Scientist: The surface this nanobody is to cover combines a helical patch with a stretch of strand, on an antibiotic biosynthesis monooxygenase from Gammaproteobacteria.

The target sequence is: MIYVTAELQIKPEVDLIQAKQQIQTFCSDMESEVGCVQATATYDVEDERRVILWERYQDQAAIEAHFAMPHTQAFIALGLTELVKATNSRF

The starting binder is: QVQLVESGGGLVQAGGSLRLSCAASGFDGDYGFVAWYRQAPGKEREWVAAIFLLSGGTKYADSVKGRFTISRDNAKNTVYLQMNSLKPEDTAVYYCYVLHSKQYWGQGTQVTVSA

Computed backbone of the complex, before any changes:
């Protein structure tokens, strides 16, 4: 089991409501992946444009499969967010 | 600090070939991936190909399968996109994208395919 936190910054020119809807859709699509156990978006209480994605994957192969999914490629291409930092961890 | 330098773009006739390069400096790692995206005028940026750094696995968009090949030279820390049988619809700015602990975008290189 690999735990991932991904800090995203919603760009200032992007509509916040639209961005949250797209992020929620993306998380739902991620949880449809065989190897993705969790994908949950939370928003910083002081700045809703700062996002933490809480993700869990079965293994490294599941992470690679996630980045090959059409929904992941499409989300990246939308350019709604910048990735501030991603951290992978395990017990 | 990670830096990405794309090169190899240019003008080519339909049916021709180009090889794009993405040279990375300032990062060291074997997890994550390198991808090429492209953006034609008036269109959304679209994914083209990816290579996964740990497994060496490759994936391609349907529109380029059999024509494009992504590869990596580990000694030079460089990823290549060999583009064969180019078509006018391949005309775009091509961007290198690297995901490691952070994401990085290159500045882009123009590819123009004339009829």
């Amino acid at each position: 089991m690999i735990y991932v936190t991904a800090e995203l910054q919603i760009k200032p020119e992007v509509d916040l409501i639209q961005a949250k809807q797209q992020i929620q859709t993306f998380c739902s699509d991620m949880e449809s992946e065989v190897g993705c156990v969790q994908a949950t978006a939370t928003y910083d209480v002081e700045d809703e444009r700062r996002v933490i994605l809480w993700e869990r994957y079965q293994d490294q192969a599941a992470i690679e499969a996630h980045f090959a999914m059409p929904h992941t490629q499409a989300f990246i291409a939308l350019g709604l967010t910048e990735l501030v930092k991603a951290t992978n961890s395990r017990f | 600090q990670v830096q990405l330098v794309e090169s190899g773009g240019g003008l080519v006739q339909a049916g021709g070939s180009l090889r794009l390069s993405c040279a990375a400096s300032g990062f060291d790692g074997d997890y994550g991936f390198v991808a090429w995206y492209r953006q034609a005028p008036g269109k959304e940026r679209e994914w083209v190909a990816a290579i996964f750094l740990l497994s060496g696995g490759t994936k391609y968009a349907d529109s380029v399968k059999g024509r494009f090949t992504i590869s990596r030279d580990n000694a030079k820390n460089t990823v290549y996109l060999q583009m064969n049988s180019l078509k006018p619809e391949d005309t775009a700015v091509y961007y290198c994208y690297v995901l490691h602990s952070k994401q990085y975008w290159g500045q882009g290189t123009q590819v123009t395919v004339s009829a």

How should I read what follows?

Colleague: Every structure and outcome here is a computed prediction, plausible but untested by experiment. Residues are numbered sequentially along each chain, not by an antibody scheme. Each design edits the running best binder, initially the starting sequence.

Scientist: The first design has alanine in place of Lys59, in the binder's CDR2. What happens?

Colleague: The predicted effect is negative. Alanine removes a long, positively charged side chain, but neither version settles convincingly on the target, so no contact explains the difference. The starting sequence remains the running best.

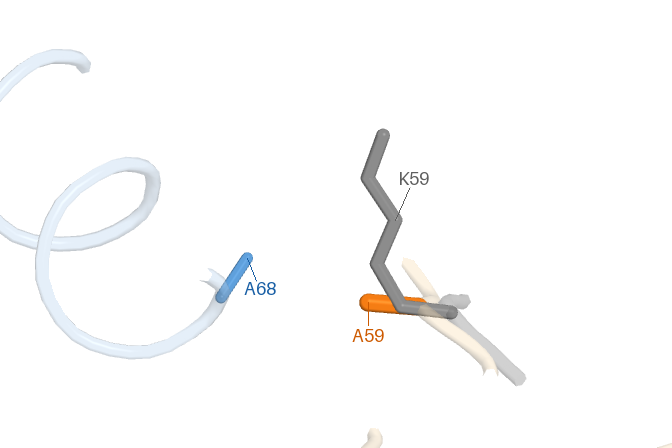
Alanine in place of Lys59 beside target Ala68, with the old side chain gray, the new one orange and the target blue. These views use one predicted model apiece and draw its polar contacts as dashes; the discussion ignores those that don't recur across predictions.

Scientist: What about methionine in place of Phe33 in CDR1, together with aspartate in place of Gln103 in CDR3?

Colleague: That pair is computed to be favorable and becomes the running best. The binder now has a defined position, with Met33 against target Phe67. Asp103 rests on target Leu83, pairs with it backbone to backbone, and makes another hydrogen bond to its main chain. This may anchor the binder on both helix and strand, though neither edit can take the credit alone.

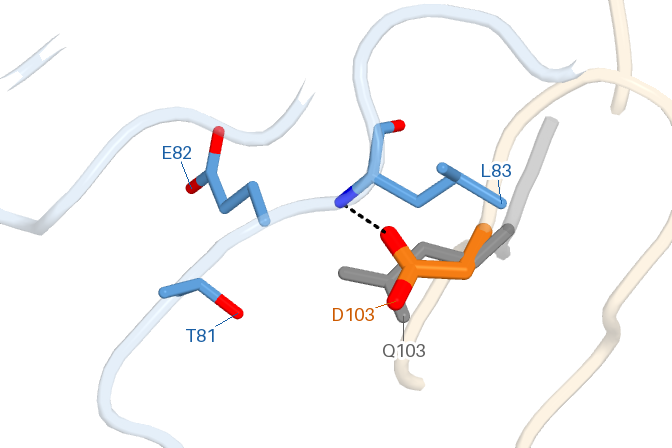
Aspartate in place of Gln103, with target Thr81, Glu82 and Leu83.

Scientist: And isoleucine in place of Tyr97 with proline in place of Ser101, both in CDR3?

Colleague: The predicted effect is strongly negative. In the running best, Tyr97 lies against target Ile76 and Ser101 shares a backbone hydrogen bond with target Ala86; this design has no reliable placement. Proline lacks an amide hydrogen and restricts the backbone, which could disrupt strand pairing, but the isoleucine may also contribute.

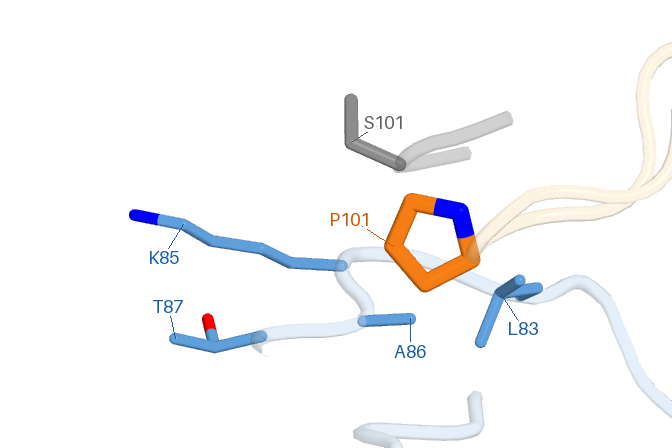
Proline in place of Ser101, laid onto the earlier pose, with target Leu83, Lys85, Ala86 and Thr87.

Scientist: How does isoleucine in place of Phe52, in CDR2, fare?

Colleague: It is computed to be highly unfavorable. Phe52 sits against target Glu64 and Phe67, and with isoleucine the binder's position becomes uncertain. A branched aliphatic side chain probably cannot cover that helical surface as a broad ring does.

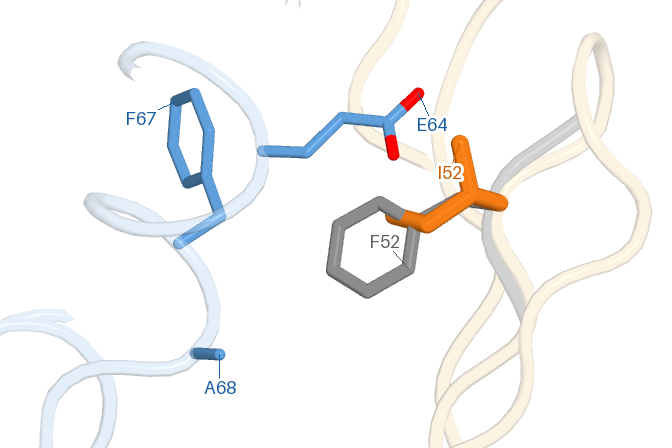
Isoleucine in place of Phe52, overlaid on the earlier pose, with target Glu64, Phe67 and Ala68.

Scientist: What does phenylalanine in place of Tyr97 do?

Colleague: It has a large negative predicted effect. Only a hydroxyl is removed, yet the binder no longer docks in a defined way. Phenylalanine could in principle preserve the packing against target Ile76, so the contacts don't explain this.

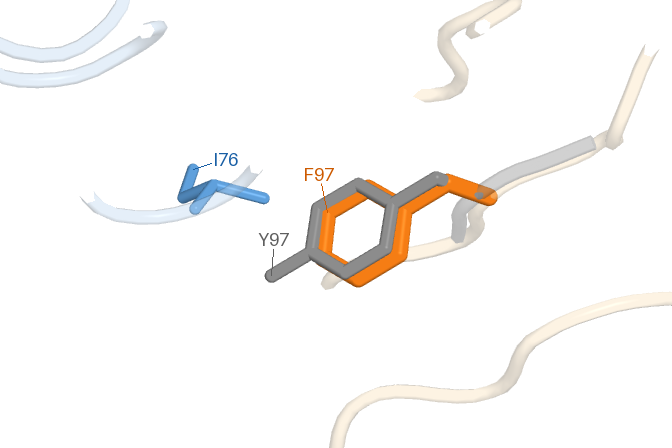
Phenylalanine in place of Tyr97, beside target Ile76.

Scientist: Suppose the binder has tyrosine in place of Asp103.

Colleague: That is computed to be very unfavorable. Aspartate hydrogen-bonds to the backbone of target Leu83, whereas the tyrosine design finds no dependable position. A bulky ring may be unable to offer a polar group at such short range.

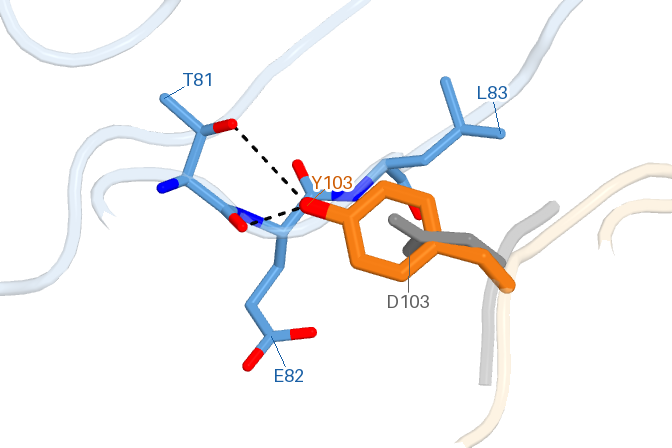
Tyrosine in place of Asp103, with target Thr81, Glu82 and Leu83.

Scientist: And phenylalanine in place of Asp103?

Colleague: Again the predicted effect is strongly negative, with no trustworthy arrangement of the complex. Phenylalanine's side chain cannot make aspartate's hydrogen bond. Although target Leu83 is hydrophobic, its polar backbone may be what matters to this position.

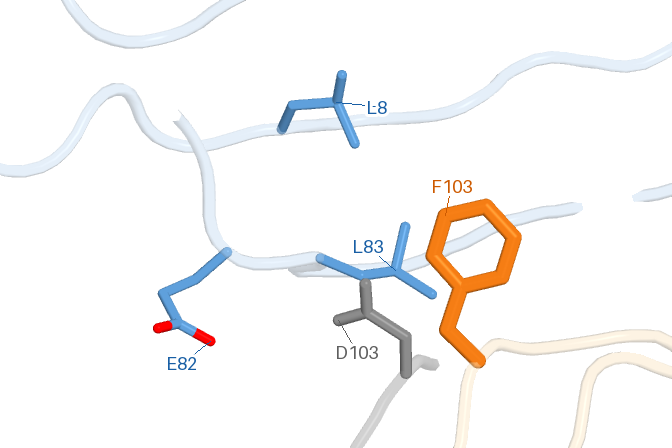
Phenylalanine in place of Asp103, with target Leu8, Glu82 and Leu83.

Scientist: What about threonine in place of Ser55 in CDR2, plus asparagine in place of Tyr97?

Colleague: Together they are computed to be highly unfavorable. Ser55 hydrogen-bonds to target Glu64 and Tyr97 covers target Ile76, but the edited binder cannot be placed with confidence. Two contact sites change at once, so this design cannot apportion the loss.

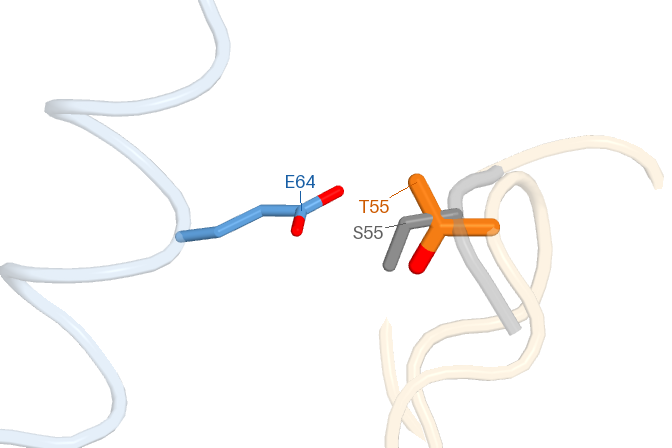
Threonine in place of Ser55, laid onto the earlier pose, with target Glu64.

Scientist: Then what does threonine in place of Ser55 do alone?

Colleague: Its predicted effect is also strongly negative, and it suffices to unsettle the docking. Threonine retains a hydroxyl, so perhaps its extra methyl crowds the loop or turns that hydroxyl away from target Glu64.

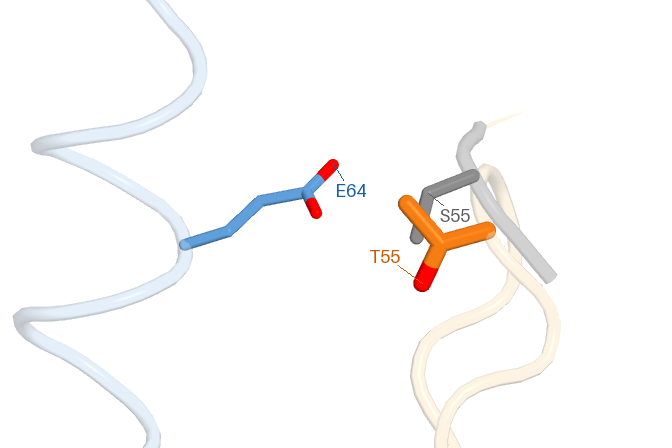
Threonine in place of Ser55, beside target Glu64.

Scientist: How about glutamate in place of both Tyr97 and Asp103?

Colleague: The design is computed to be very unfavorable, and its placement is unresolved. One edit puts a charge where a ring met hydrophobic target Ile76; the other keeps the charge near target Leu83 but lengthens its reach. Either could be responsible.

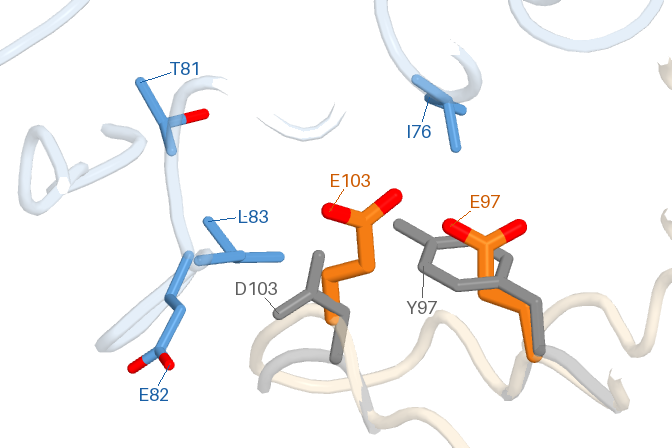
Glutamate in place of Asp103 and Tyr97, overlaid on the earlier pose, with target Ile76, Thr81, Glu82 and Leu83.

Scientist: What comes of isoleucine in place of Lys102, in CDR3?

Colleague: The predicted effect is negative. Lysine only grazes target Leu83 and Val84, while isoleucine nestles against Val84. That looks like a reasonable hydrophobic match, so the contacts don't account for the decline.

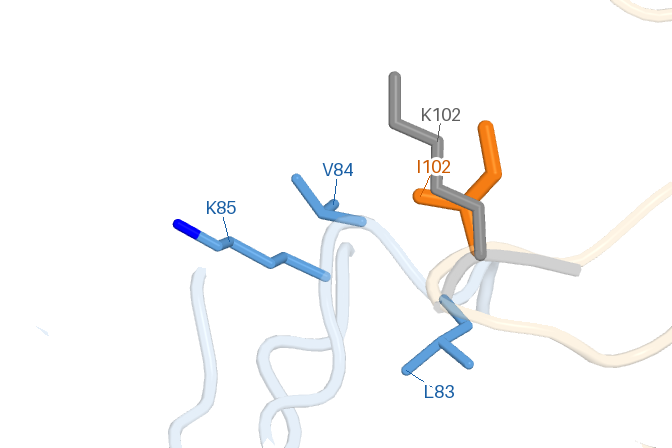
Isoleucine in place of Lys102, with target Leu83, Val84 and Lys85.

Scientist: And asparagine in place of Ser55?

Colleague: This is computed to be strongly unfavorable, leaving no clear binding arrangement. Asparagine can donate hydrogen bonds, but like threonine it is larger than serine. The bond to target Glu64 may depend on a compact fit.

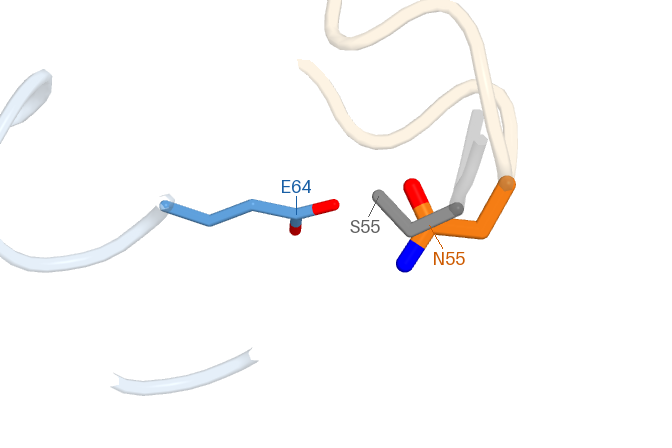
Asparagine in place of Ser55, laid onto the earlier pose, with target Glu64.

Scientist: What happens with phenylalanine in place of Gly32, in CDR1?

Colleague: The predicted effect is large and positive. Glycine makes no consistent contact, whereas the new ring lies against target Ile63, Glu64 and Phe67. It probably buries helical surface that was left uncovered. The binder's Met33 loses its contact with target Phe67, but the design comes out ahead regardless. Phe32 joins Met33 and Asp103 in the running best.

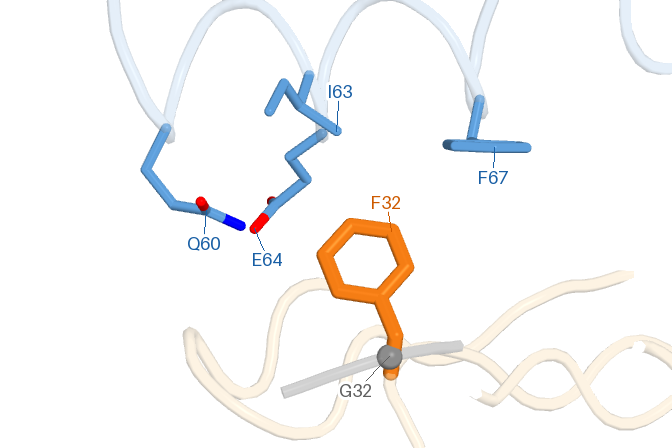
Phenylalanine in place of Gly32, with target Gln60, Ile63, Glu64 and Phe67.

Scientist: From there, what about arginine in place of Phe32 and aspartate in place of Ser55?

Colleague: The combination is computed to be highly unfavorable. Arg32 gives up the ring's helical contacts, instead touching target Ala86 and hydrogen-bonding to its backbone and to target Asn88. Asp55 sets a negative charge near target Glu64, where serine had a hydrogen bond. Met33 regains target Phe67, but that doesn't compensate. Lost packing and charge repulsion are both plausible causes.

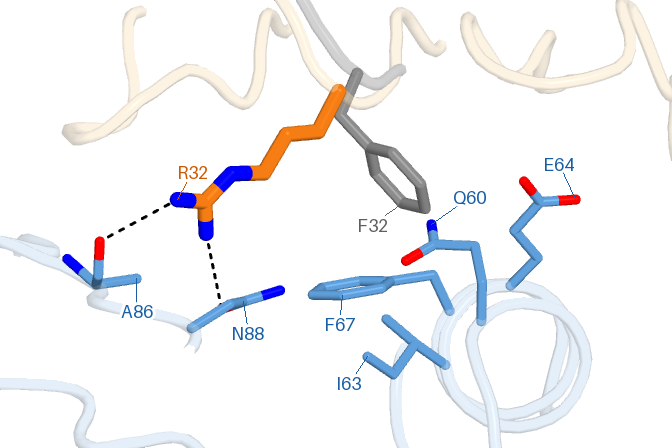
Arginine in place of Phe32, with target Ile63, Glu64, Phe67, Ala86 and Asn88.

Scientist: And tyrosine in place of Phe52 with asparagine in place of Asp103?

Colleague: Their predicted effect is strongly negative. Tyr52 keeps the ring's contacts with target Glu64, Phe67 and Ala68, adding a hydrogen bond to the Phe67 backbone, and the binder's Ser55 gains one from its backbone to Glu64. Asn103 bonds to target Glu82 and still touches and bonds to target Leu83, but the backbone-to-backbone pairing disappears. That loss may outweigh the added bonds, although the two edits aren't separated.

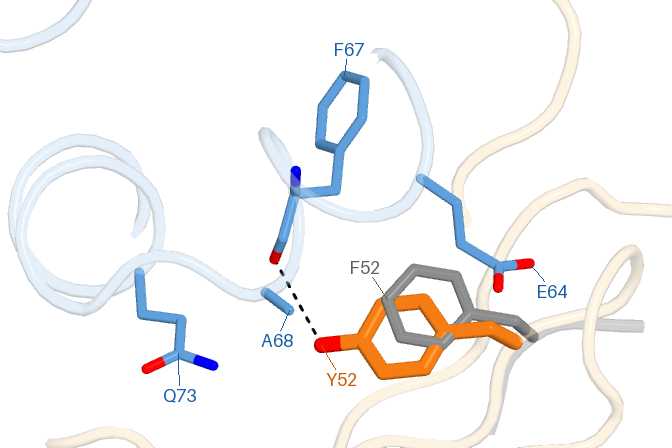
Tyrosine in place of Phe52, with target Glu64, Phe67, Ala68 and Gln73.

Scientist: What about arginine in place of Lys102?

Colleague: It is computed to be about neutral. Arginine keeps the positive charge and leans on target Val84, which lysine only brushes, and Met33 again meets target Phe67. These contacts bring no clear benefit, so the running best keeps lysine.

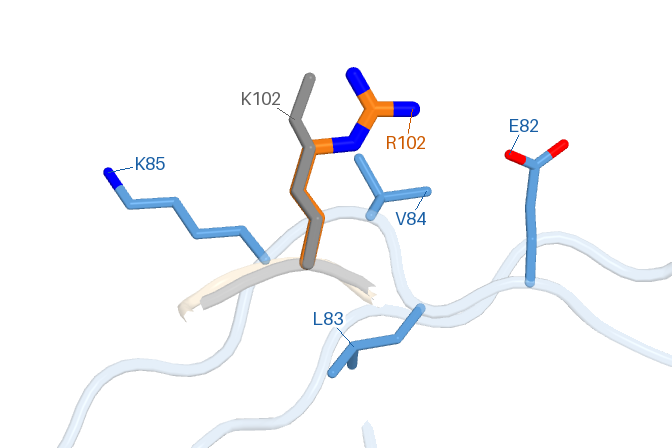
Arginine in place of Lys102, with target Glu82, Leu83, Val84 and Lys85.

Scientist: How does glutamine in place of Tyr97 turn out?

Colleague: A large negative effect is predicted. Even with Phe32 present, replacing the ring that meets target Ile76 leaves the binder without a settled position. Since neither polar glutamine nor aromatic phenylalanine substitutes, the site may need both tyrosine's ring and its hydroxyl.

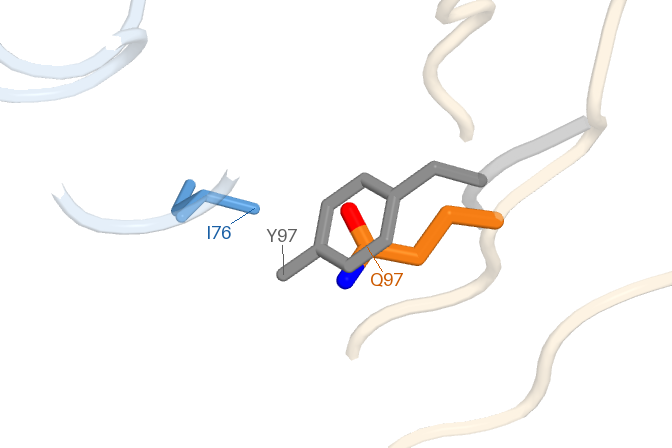
Glutamine in place of Tyr97, beside target Ile76.

Scientist: What of proline in place of Ser55 together with arginine in place of Ser101?

Colleague: They are computed to be very unfavorable, and no convincing complex emerges. Proline removes the hydroxyl available to target Glu64. Arginine could in principle keep the backbone bond to target Ala86, but adds bulk and charge. Their separate effects are unknown.

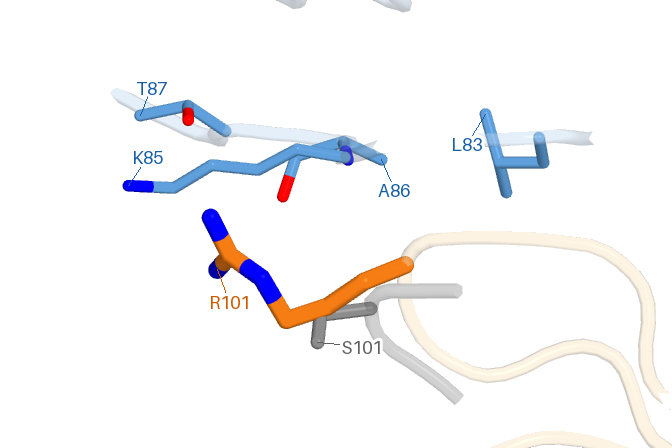
Arginine in place of Ser101, overlaid on the earlier pose, with target Leu83, Lys85, Ala86 and Thr87.

Scientist: And aspartate in place of His100, in CDR3?

Colleague: The predicted effect is positive, making this the running best. Both side chains only skim target Leu83, while elsewhere the binder's framework Arg45 gains contact with target Ala77. The local contacts don't explain the gain; an indirect change in loop shape or seating is possible.

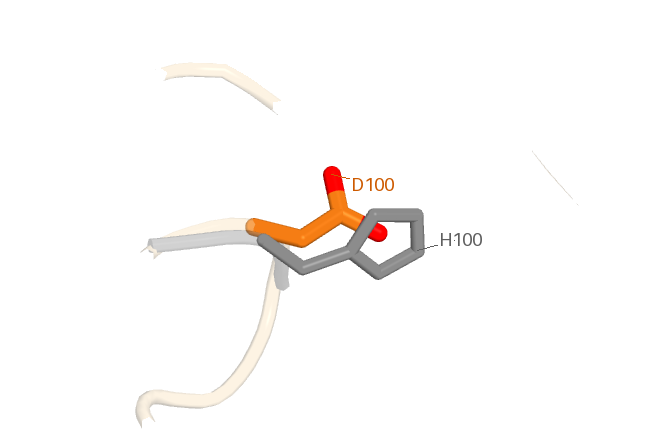
Aspartate in place of His100, with no target residue near enough to be drawn.

Scientist: Which design is best overall?

Colleague: The one with phenylalanine in place of Gly32, methionine in place of Phe33, and aspartate in place of both His100 and Gln103. It is computed to be far more favorable than the start, with a confidently modelled interface.

Its sequence is: QVQLVESGGGLVQAGGSLRLSCAASGFDGDYFMVAWYRQAPGKEREWVAAIFLLSGGTKYADSVKGRFTISRDNAKNTVYLQMNSLKPEDTAVYYCYVLDSKDYWGQGTQVTVSA

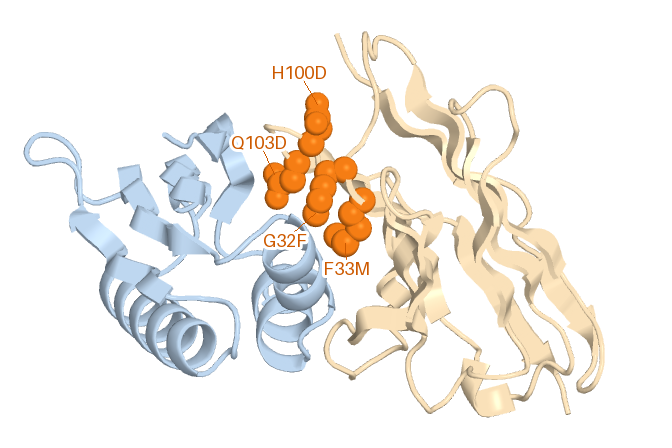
The whole final complex, with the target pale blue, the binder pale orange and side chains that differ from the start as orange spheres.

Scientist: So what does this target want from a binder?

Colleague: The predictions favor hydrophobic cover around target Phe67, with phenylalanine at binder positions 32 and 52. Met33 and Leu99 also touch Phe67 in the final design. Nearby, they favor a small serine at binder position 55 for hydrogen bonding to target Glu64, and tyrosine at 97 against target Ile76. The framework's Tyr37, Arg45, Trp47 and Trp105 extend the interface across target Gln73, Ile76 and Ala77, and binder Lys59 meets target Ala68.

Along the strand, they favor backbone pairing, binder Ser101 with target Ala86 and binder Asp103 with target Leu83, where the short aspartate adds a further hydrogen bond. Aspartate is also preferred to histidine at binder position 100, for unclear reasons.

On the binder, they argue against rings at 103, isoleucine at 52 or 102, larger side chains at 55, and even a conservative replacement of Tyr97. Proline at 55 or 101 and an acid facing target Glu64 are suspect, though seen only in paired edits. Extra contacts alone do not guarantee a better prediction; the clearest gain comes from laying a ring on the helix where glycine offered no side chain.